Student: What is the target, and where does the binder sit on it?

Tutor: It is an endo/excinuclease amino-terminal domain protein. The binder, a nanobody, is modelled against a helical surface and a neighbouring strand.

Student: Here is the target sequence: MNPNKTNKPCVYITTSKGRGVVYIGVTSNLSERIWKHKHGVTEGIVKKYRVNQLVHYEWFDTMEEATSRELELRHWERAWKNQLVTSRNPYWKDLSHELW

And the starting nanobody: QVQLVESGGALVQPGGSLRLSCAASGFTFKSYDMRWYRQAPGKEREWVAYINSGGDRLSYEDSVKGRFTISRDDARNTVYLQMNSLKPEDTAVYYCAKPKGPFSPTITYSWGQGTQVTVSS

Structure prediction before any mutation:
Amino acid sequence: MNPNKTNKPCVYITTSKGRGVVYIGVTSNLSERIWKHKHGVTEGIVKKYRVNQLVHYEWFDTMEEATSRELELRHWERAWKNQLVTSRNPYWKDLSHELW
Amino acid sequence: QVQLVESGGALVQPGGSLRLSCAASGFTFKSYDMRWYRQAPGKEREWVAYINSGGDRLSYEDSVKGRFTISRDDARNTVYLQMNSLKPEDTAVYYCAKPKGPFSPTITYSWGQGTQVTVSS
């Protein structure tokens, strides 16, 4: 496996079309997780509100670091999360094509 | 080279207060967000508090919110953690942290050596 693919601890942000809902997740396999979101396999808010547009992701060496980052981001105000996304993805494009 | 040196840890009784300091050198301190983490015995290191480079965005883990205050002094290249109403569960080694860089393919942190805080009667 290429270690630069998606088999790394990762915090990611998805959104619904129109940016109404933002979801923060953590995974050890980003491409598998996003594939599941897009194909309606993941239960809950992501499926219910179609929160499947990948707009931001951050790689980590350990799940410990990624889980701490997820916790931190969950304690940020929405406006700060929006600015984080915009800083690297100004047009909020779906980045999932970078995973395939 | 990046150095982060934490100090101010001590043994205190429940309800007490401590002020931790983190002296930073080897990088442009004012340009970086800073964080405090802690590691309790037998546990993984966990995030505690966040302050952005501008000093105007502060965030805290739920168990310390209202008791701990993060601050920074860019002129002294120092980040602080004021800890009030300390509890035994706050016993840990406290670390300050900065990200190594904004363009790394993987987010990694620089850490200090930590400072021990012990809360016991």
């Amino acid at each position: 496996m290429n270690p630069n693919k998606t088999n790394k601890p990762c915090v990611y942000i998805t959104t619904s079309k129109g940016r109404g809902v933002v979801y923060i997740g953590v995974t050890s396999n980003l491409s598998e997780r996003i594939w599941k979101h897009k194909h309606g396999v993941t239960e809950g808010i992501v499926k219910k509100y179609r929160v499947n547009q990948l707009v931001h992701y951050e790689w980590f060496d350990t799940m410990e670091e990624a889980t701490s980052r997820e916790l931190e981001l969950r304690h940020w105000e929405r406006a700060w999360k929006n600015q984080l996304v915009t800083s690297r993805n100004p047009y909020w494009k779906d980045l999932s094509h970078e995973l395939w | 080279q990046v150095q982060l040196v934490e100090s101010g840890g001590a043994l205190v009784q429940p309800g007490g207060s401590l002020r931790l300091s983190c002296a930073a050198s080897g990088f442009t301190f004012k340009s970086y967000d800073m964080r405090w983490y802690r590691q309790a015995p037998g546990k993984e290191r966990e995030w505690v508090a966040y302050i952005n480079s501008g000093g105007d965005r502060l965030s805290y883990e739920d168990s310390v919110k209202g008791r701990f205050t993060i601050s920074r002094d860019d002129a002294r290249n120092t980040v602080y953690l004021q800890m009030n109403s300390l509890k035994p569960e706050d016993t840990a080694v406290y670390y300050c942290a900065k990200p190594k860089g904004p363009f790394s393919p993987t987010i990694t942190y620089s850490w200090g050596q930590g400072t021990q805080v012990t809360v016991s009667s």

How do they meet?

Tutor: We number each chain sequentially, without an antibody scheme. The nanobody's framework Trp47 lies against target Leu71, Glu72 and His75, and its Asp62 hydrogen-bonds to that histidine. CDR2 reaches target Trp76 and Trp80, while CDR3 runs along the strand around target Trp59. These structures, and every gain, loss or tie we discuss, are computed rather than measured. Each variant is compared with the template, the best design so far.

Student: Is predicted binding diminished in the Y50H variant?

Tutor: Yes, greatly. In the template, CDR2's Tyr50 rests against target Trp76. With histidine, the nanobody has no reliably predicted placement. The smaller, more polar ring may make a poorer partner for tryptophan's broad surface. Tyrosine stays.

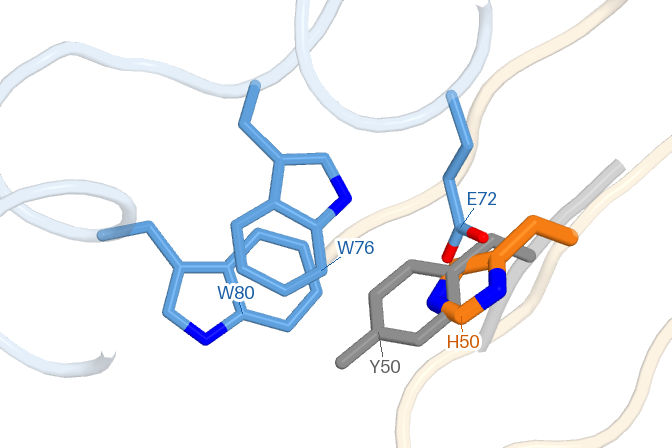
Y50H near target Glu72, Trp76 and Trp80, with the old side chain gray, the new one orange and target residues blue. Dashes in these pictures mark polar contacts in a single prediction; a bond that most other predictions lack is treated as absent in the text.

Student: Where does R57K with L58T belong: stronger binder, weaker binder or no change?

Tutor: A much weaker binder, by prediction, so neither is kept. In CDR2, Arg57 lies against target Trp80 and hydrogen-bonds to Gln83, while binder Leu58 only grazes Trp80. The variant has no dependable fit. Lysine keeps the charge but lacks arginine's flat guanidinium group, which may matter, though the two mutations cannot be separated here.

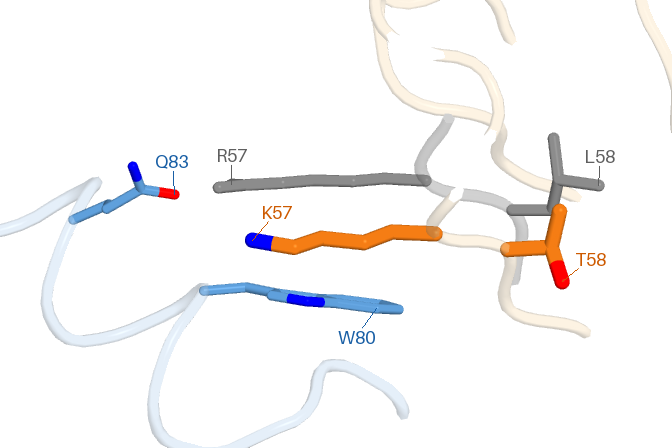
R57K and L58T beside target Trp80 and Gln83.

Student: Does R57M with P102L leave binding intact?

Tutor: No, it is predicted to impair binding severely, and the template stands. Besides Arg57's contacts, the template has a backbone hydrogen bond from CDR3's Pro102 to target Arg88. Methionine lacks arginine's hydrogen-bond donors, and replacing proline could loosen the loop. Either might explain why no convincing complex emerges.

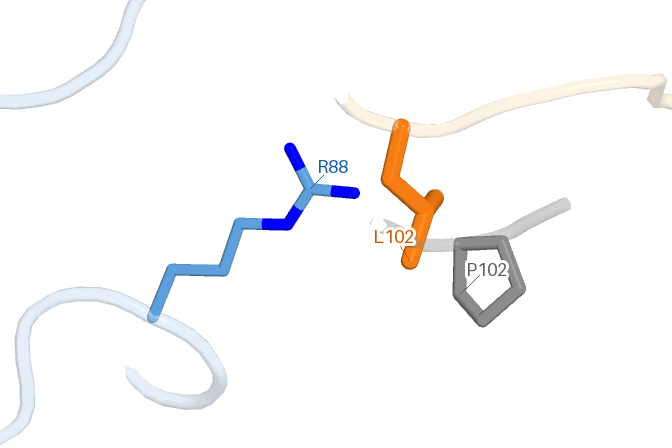
P102L near target Arg88, with the variant laid onto the template's pose.

Student: Is modelled binding diminished with K30S and P105V together?

Tutor: No, it is enhanced, and this becomes the template. Position 30 in CDR1 makes no lasting target contact as lysine or serine. In CDR3, Pro105 brushes target Trp59, whereas Val105 has no consistent partner. Binder Trp47 also loses a backbone hydrogen bond to target Ser68. The contacts do not explain the gain, and neither mutation alone can take the credit.

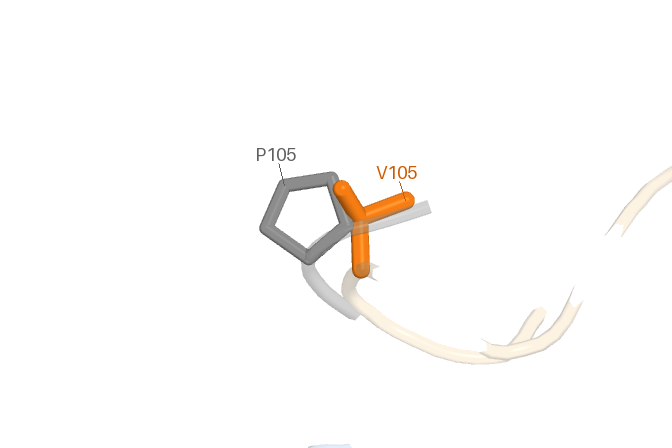
P105V, with no target residue close enough to draw.

Student: How would you sort I107Y: stronger, weaker or unchanged?

Tutor: Weaker in the prediction, so isoleucine stays. CDR3's Ile107 sits against target Glu58 and Phe60 and pairs backbone to backbone with Trp59. Tyrosine keeps all that and reaches target Arg69, while binder Val105 gains a backbone bond to Trp59. But neighbouring Thr106 loses its hold on target Lys8 and Trp59. The bulky ring may gain reach at the expense of the loop's fit.

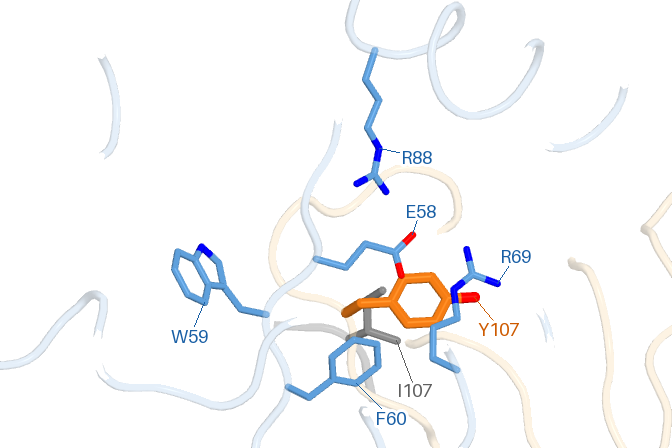
I107Y among target Glu58, Trp59, Phe60, Arg69 and Arg88.

Student: Does binding survive Y50L with I107L?

Tutor: No, computed binding falls sharply, and both are dropped. In this template, Tyr50 touches target Glu72 as well as Trp76, and Ile107 lies along the target strand. The variant cannot be placed with confidence. Leucine removes the aromatic ring at one position and moves the side-chain branch at the other; either could spoil the packing.

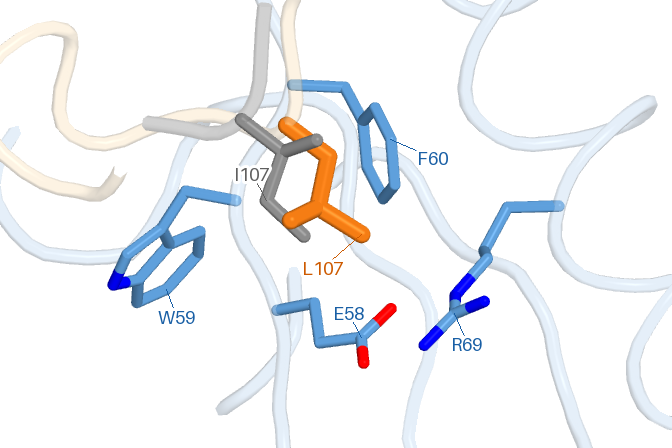
I107L overlaid on the template's pose, near target Glu58, Trp59, Phe60 and Arg69.

Student: Is binding diminished in the V105I variant?

Tutor: No, it is predicted to be about the same, and valine stays. Where Val105 has no regular partner, isoleucine meets target Tyr57 and forms a backbone hydrogen bond with Trp59. Meanwhile, binder Thr106 loses its hydrogen bond to target Lys8. The gains and the loss may roughly cancel.

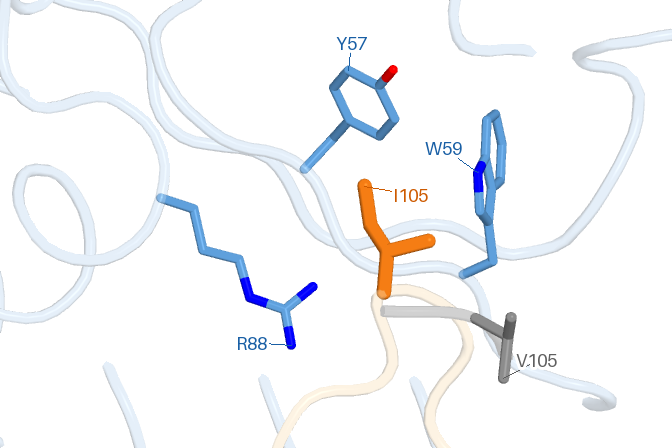
V105I beside target Tyr57, Trp59 and Arg88.

Student: Which bin takes R35Q: stronger, weaker or no change?

Tutor: Far weaker, as modelled. Arg35 in CDR1 presses against target Glu72 and forms a salt bridge with it, despite the like charge of target Arg69 nearby. With glutamine, no settled arrangement is found. A shorter, neutral side chain cannot make that bridge, which seems to matter more than relieving any repulsion. Arginine is retained.

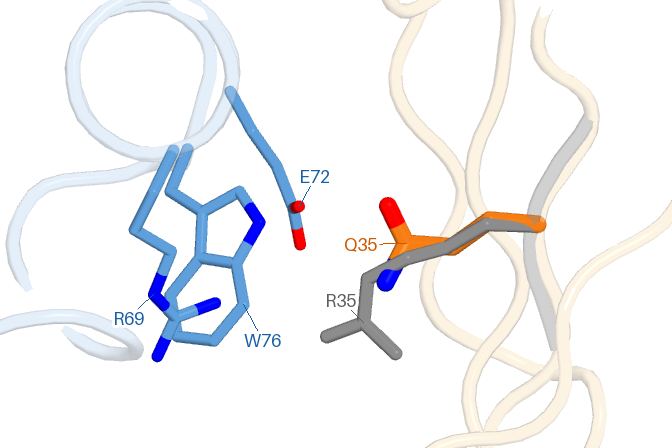
R35Q overlaid on the template's pose, near target Arg69, Glu72 and Trp76.

Student: Does R57M alone leave binding intact?

Tutor: No, predicted binding is badly impaired even without P102L, so the template holds. The nanobody's position becomes uncertain. Methionine could in principle cover target Trp80, but it offers neither a positive charge to that ring nor arginine's hydrogen bond to Gln83. A long, flexible side chain is apparently not enough.

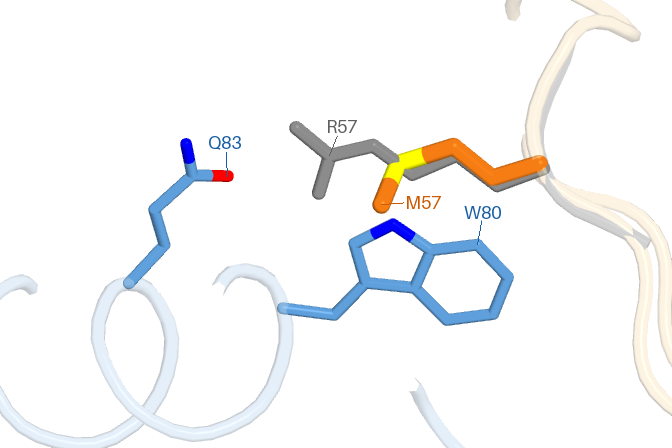
R57M superimposed on the template's pose, beside target Trp80 and Gln83.

Student: Does Y50R diminish expected binding?

Tutor: Yes, by a wide margin, and it is set aside. Tyr50's partners, target Glu72 and Trp76, might seem to welcome a cation, yet no trustworthy complex results. Arginine may fill the ring's space poorly, and it would add positive charge near target Arg69.

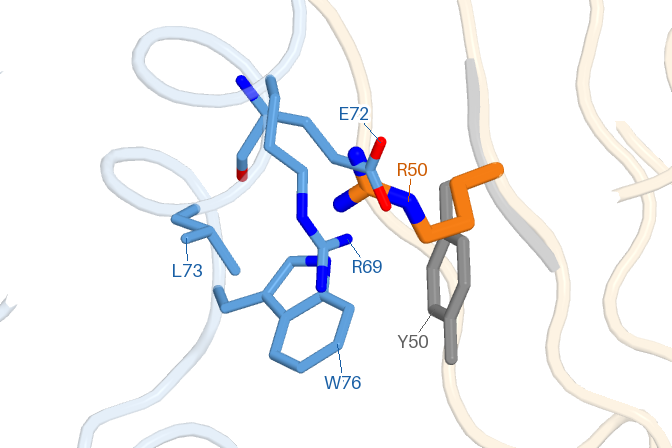
Y50R laid onto the template's pose, among target Arg69, Glu72, Leu73 and Trp76.

Student: Is Y50W with I107H a stronger binder, a weaker one or no different?

Tutor: Much weaker, the prediction says, so neither carries forward. The template's packing at target Glu72, Trp76, Glu58 and Phe60 gives way to an unresolved fit. Tryptophan may be too large at binder position 50, or histidine too polar at 107; this pair cannot tell us which.

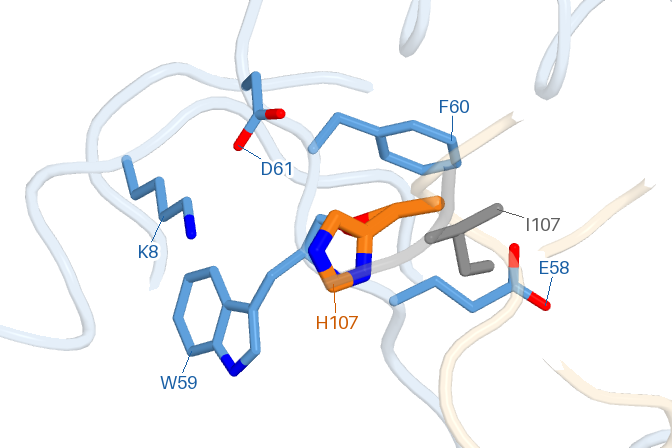
I107H near target Lys8, Glu58, Trp59, Phe60 and Asp61.

Student: Do R57L and V105L together preserve binding?

Tutor: No, modelled binding suffers heavily, and the template is unchanged. There is no reliable structure to inspect. Val105 has no stable target contact to lose, whereas Arg57 engages target Trp80 and Gln83. That makes R57L the likelier cause, although V105L could also disturb CDR3.

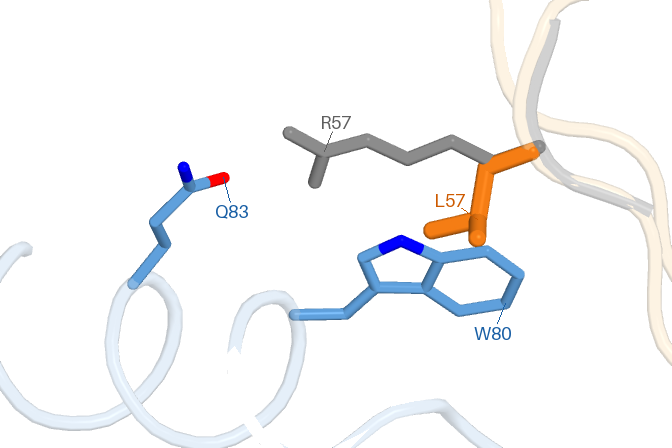
R57L beside target Trp80 and Gln83, with the variant laid onto the template's pose.

Student: Is binding diminished in the F103N variant?

Tutor: No, predicted binding is enhanced, making this the new template. CDR3's Phe103 leans on target Arg88 and hydrogen-bonds to it through the backbone; asparagine hardly reaches it. Instead, binder Val105 settles against Arg88 and gains a backbone bond with target Trp59, while binder Thr106 lets go of target Lys8 and Phe60. Removing the large ring may let the loop pair better with the strand.

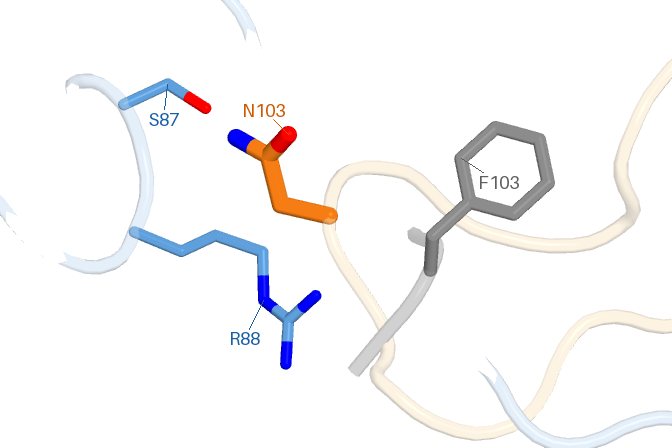
F103N near target Ser87 and Arg88.

Student: Sort G101D for me: stronger, weaker or no change?

Tutor: Stronger, as computed, and it joins the template. Neither glycine nor aspartate at this CDR3 position keeps a target contact, and framework Arg45 loses its backbone hydrogen bond to target Glu64, so the contacts leave the gain unexplained. Aspartate might restrain a flexible loop, but that is conjecture.

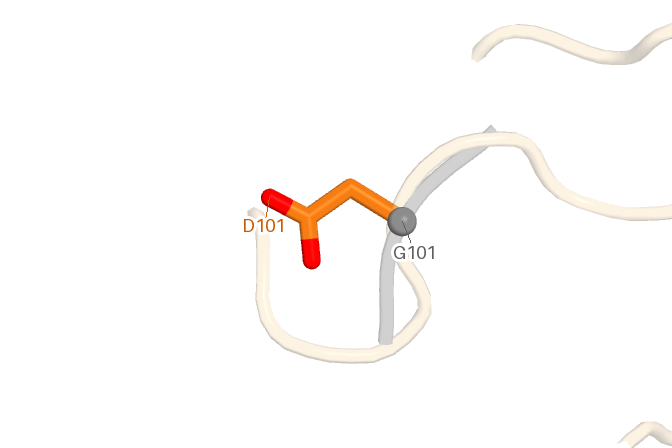
G101D, with no target residue near enough to be shown.

Student: Does R57L on its own leave binding intact?

Tutor: No, it causes a large predicted loss, and arginine stays. Arg57 still holds target Trp80 and Gln83 in this template, and with leucine no credible placement remains. As with methionine, hydrophobic bulk seems unable to replace a charged, hydrogen-bonding tip.

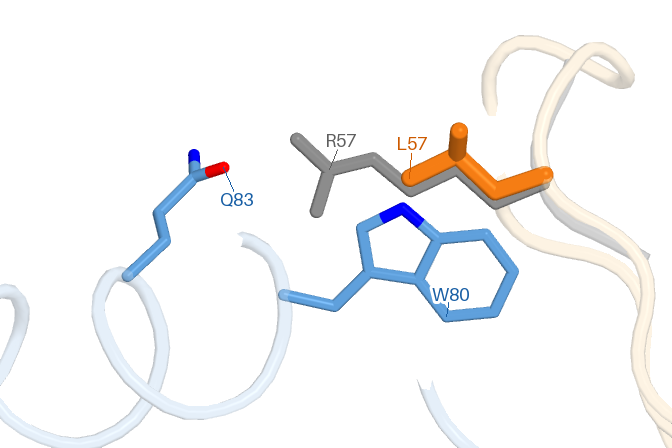
R57L overlaid on the template's pose, near target Trp80 and Gln83.

Student: Is computed binding diminished by V105P?

Tutor: Yes, so valine is kept over the starting proline. Val105 now touches target Tyr57, Trp59 and Arg88. Proline retains the aromatic contacts and the backbone bond with Trp59, but loses Arg88. That loss, or the stiffness of proline's ring, may account for the decline.

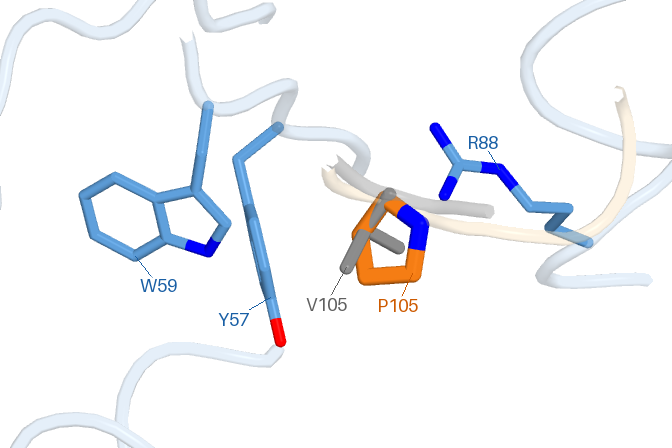
V105P beside target Tyr57, Trp59 and Arg88.

Student: Where does S59Y fall: stronger, weaker or unchanged?

Tutor: Far weaker in the model, and serine stays. CDR2's Ser59 hydrogen-bonds to the backbone of target His75, while the tyrosine variant finds no well-defined position. Tyrosine also has a hydroxyl, but carries it much farther out, on a ring that probably crowds this spot.

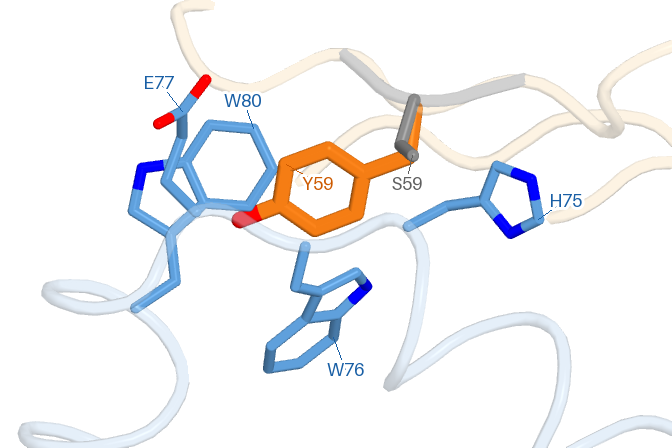
S59Y superimposed on the template's pose, near target His75, Trp76, Glu77 and Trp80.

Student: Does T106E leave binding intact?

Tutor: No, predicted binding drops steeply, so threonine remains. Thr106 in CDR3 only skims target Trp59. With glutamate, the nanobody shifts, and the new residue lightly touches target Arg78 instead. A longer, negative side chain may be unwelcome along a strand bearing target Glu58, though such faint contacts do not establish the cause.

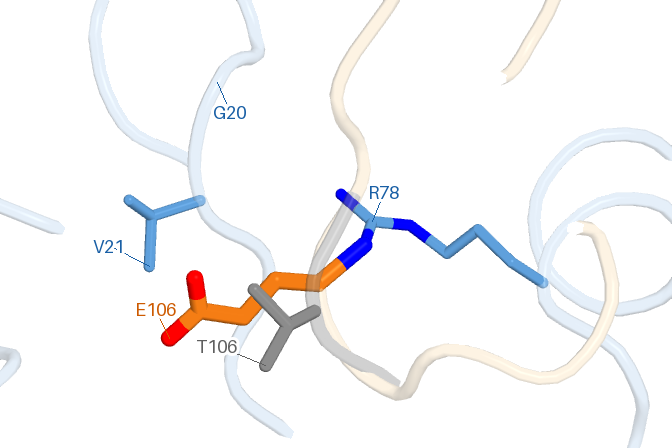
T106E near target Gly20, Val21 and Arg78, with the old binder laid onto the new pose.

Student: Which design ranks best overall?

Tutor: The one carrying K30S, G101D, F103N and P105V. It is predicted to bind far better than the start, with moderate confidence in its interface. Its sequence is: QVQLVESGGALVQPGGSLRLSCAASGFTFSSYDMRWYRQAPGKEREWVAYINSGGDRLSYEDSVKGRFTISRDDARNTVYLQMNSLKPEDTAVYYCAKPKDPNSVTITYSWGQGTQVTVSS

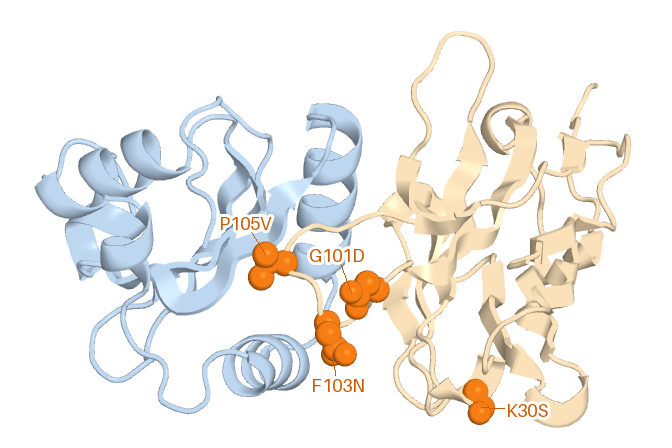
The whole final complex, with the target pale blue, the binder pale orange and side chains that differ from the start as orange spheres.

Student: So what does this target want from a binder?

Tutor: On the helical surface, the predictions favor Arg35 for a salt bridge to target Glu72, Tyr50 against target Glu72 and Trp76, Arg57 for target Trp80 and Gln83, and a small Ser59 bonding to the backbone of target His75. Framework Trp47 and Asp62 add packing and hydrogen bonds, though no variant tests them.

Along the strand, they favor beta-branched hydrophobic residues, Val105 and Ile107, both pairing with the backbone of target Trp59; isoleucine does about as well at 105 where it is tried. They also prefer polar Asp101 and Asn103 in CDR3, despite little direct contact.

In the binder, they argue against neutralizing Arg35, putting histidine or arginine at 50, making 57 hydrophobic, placing bulky tyrosine at 59 or 107, and introducing proline at 105 or glutamate at 106.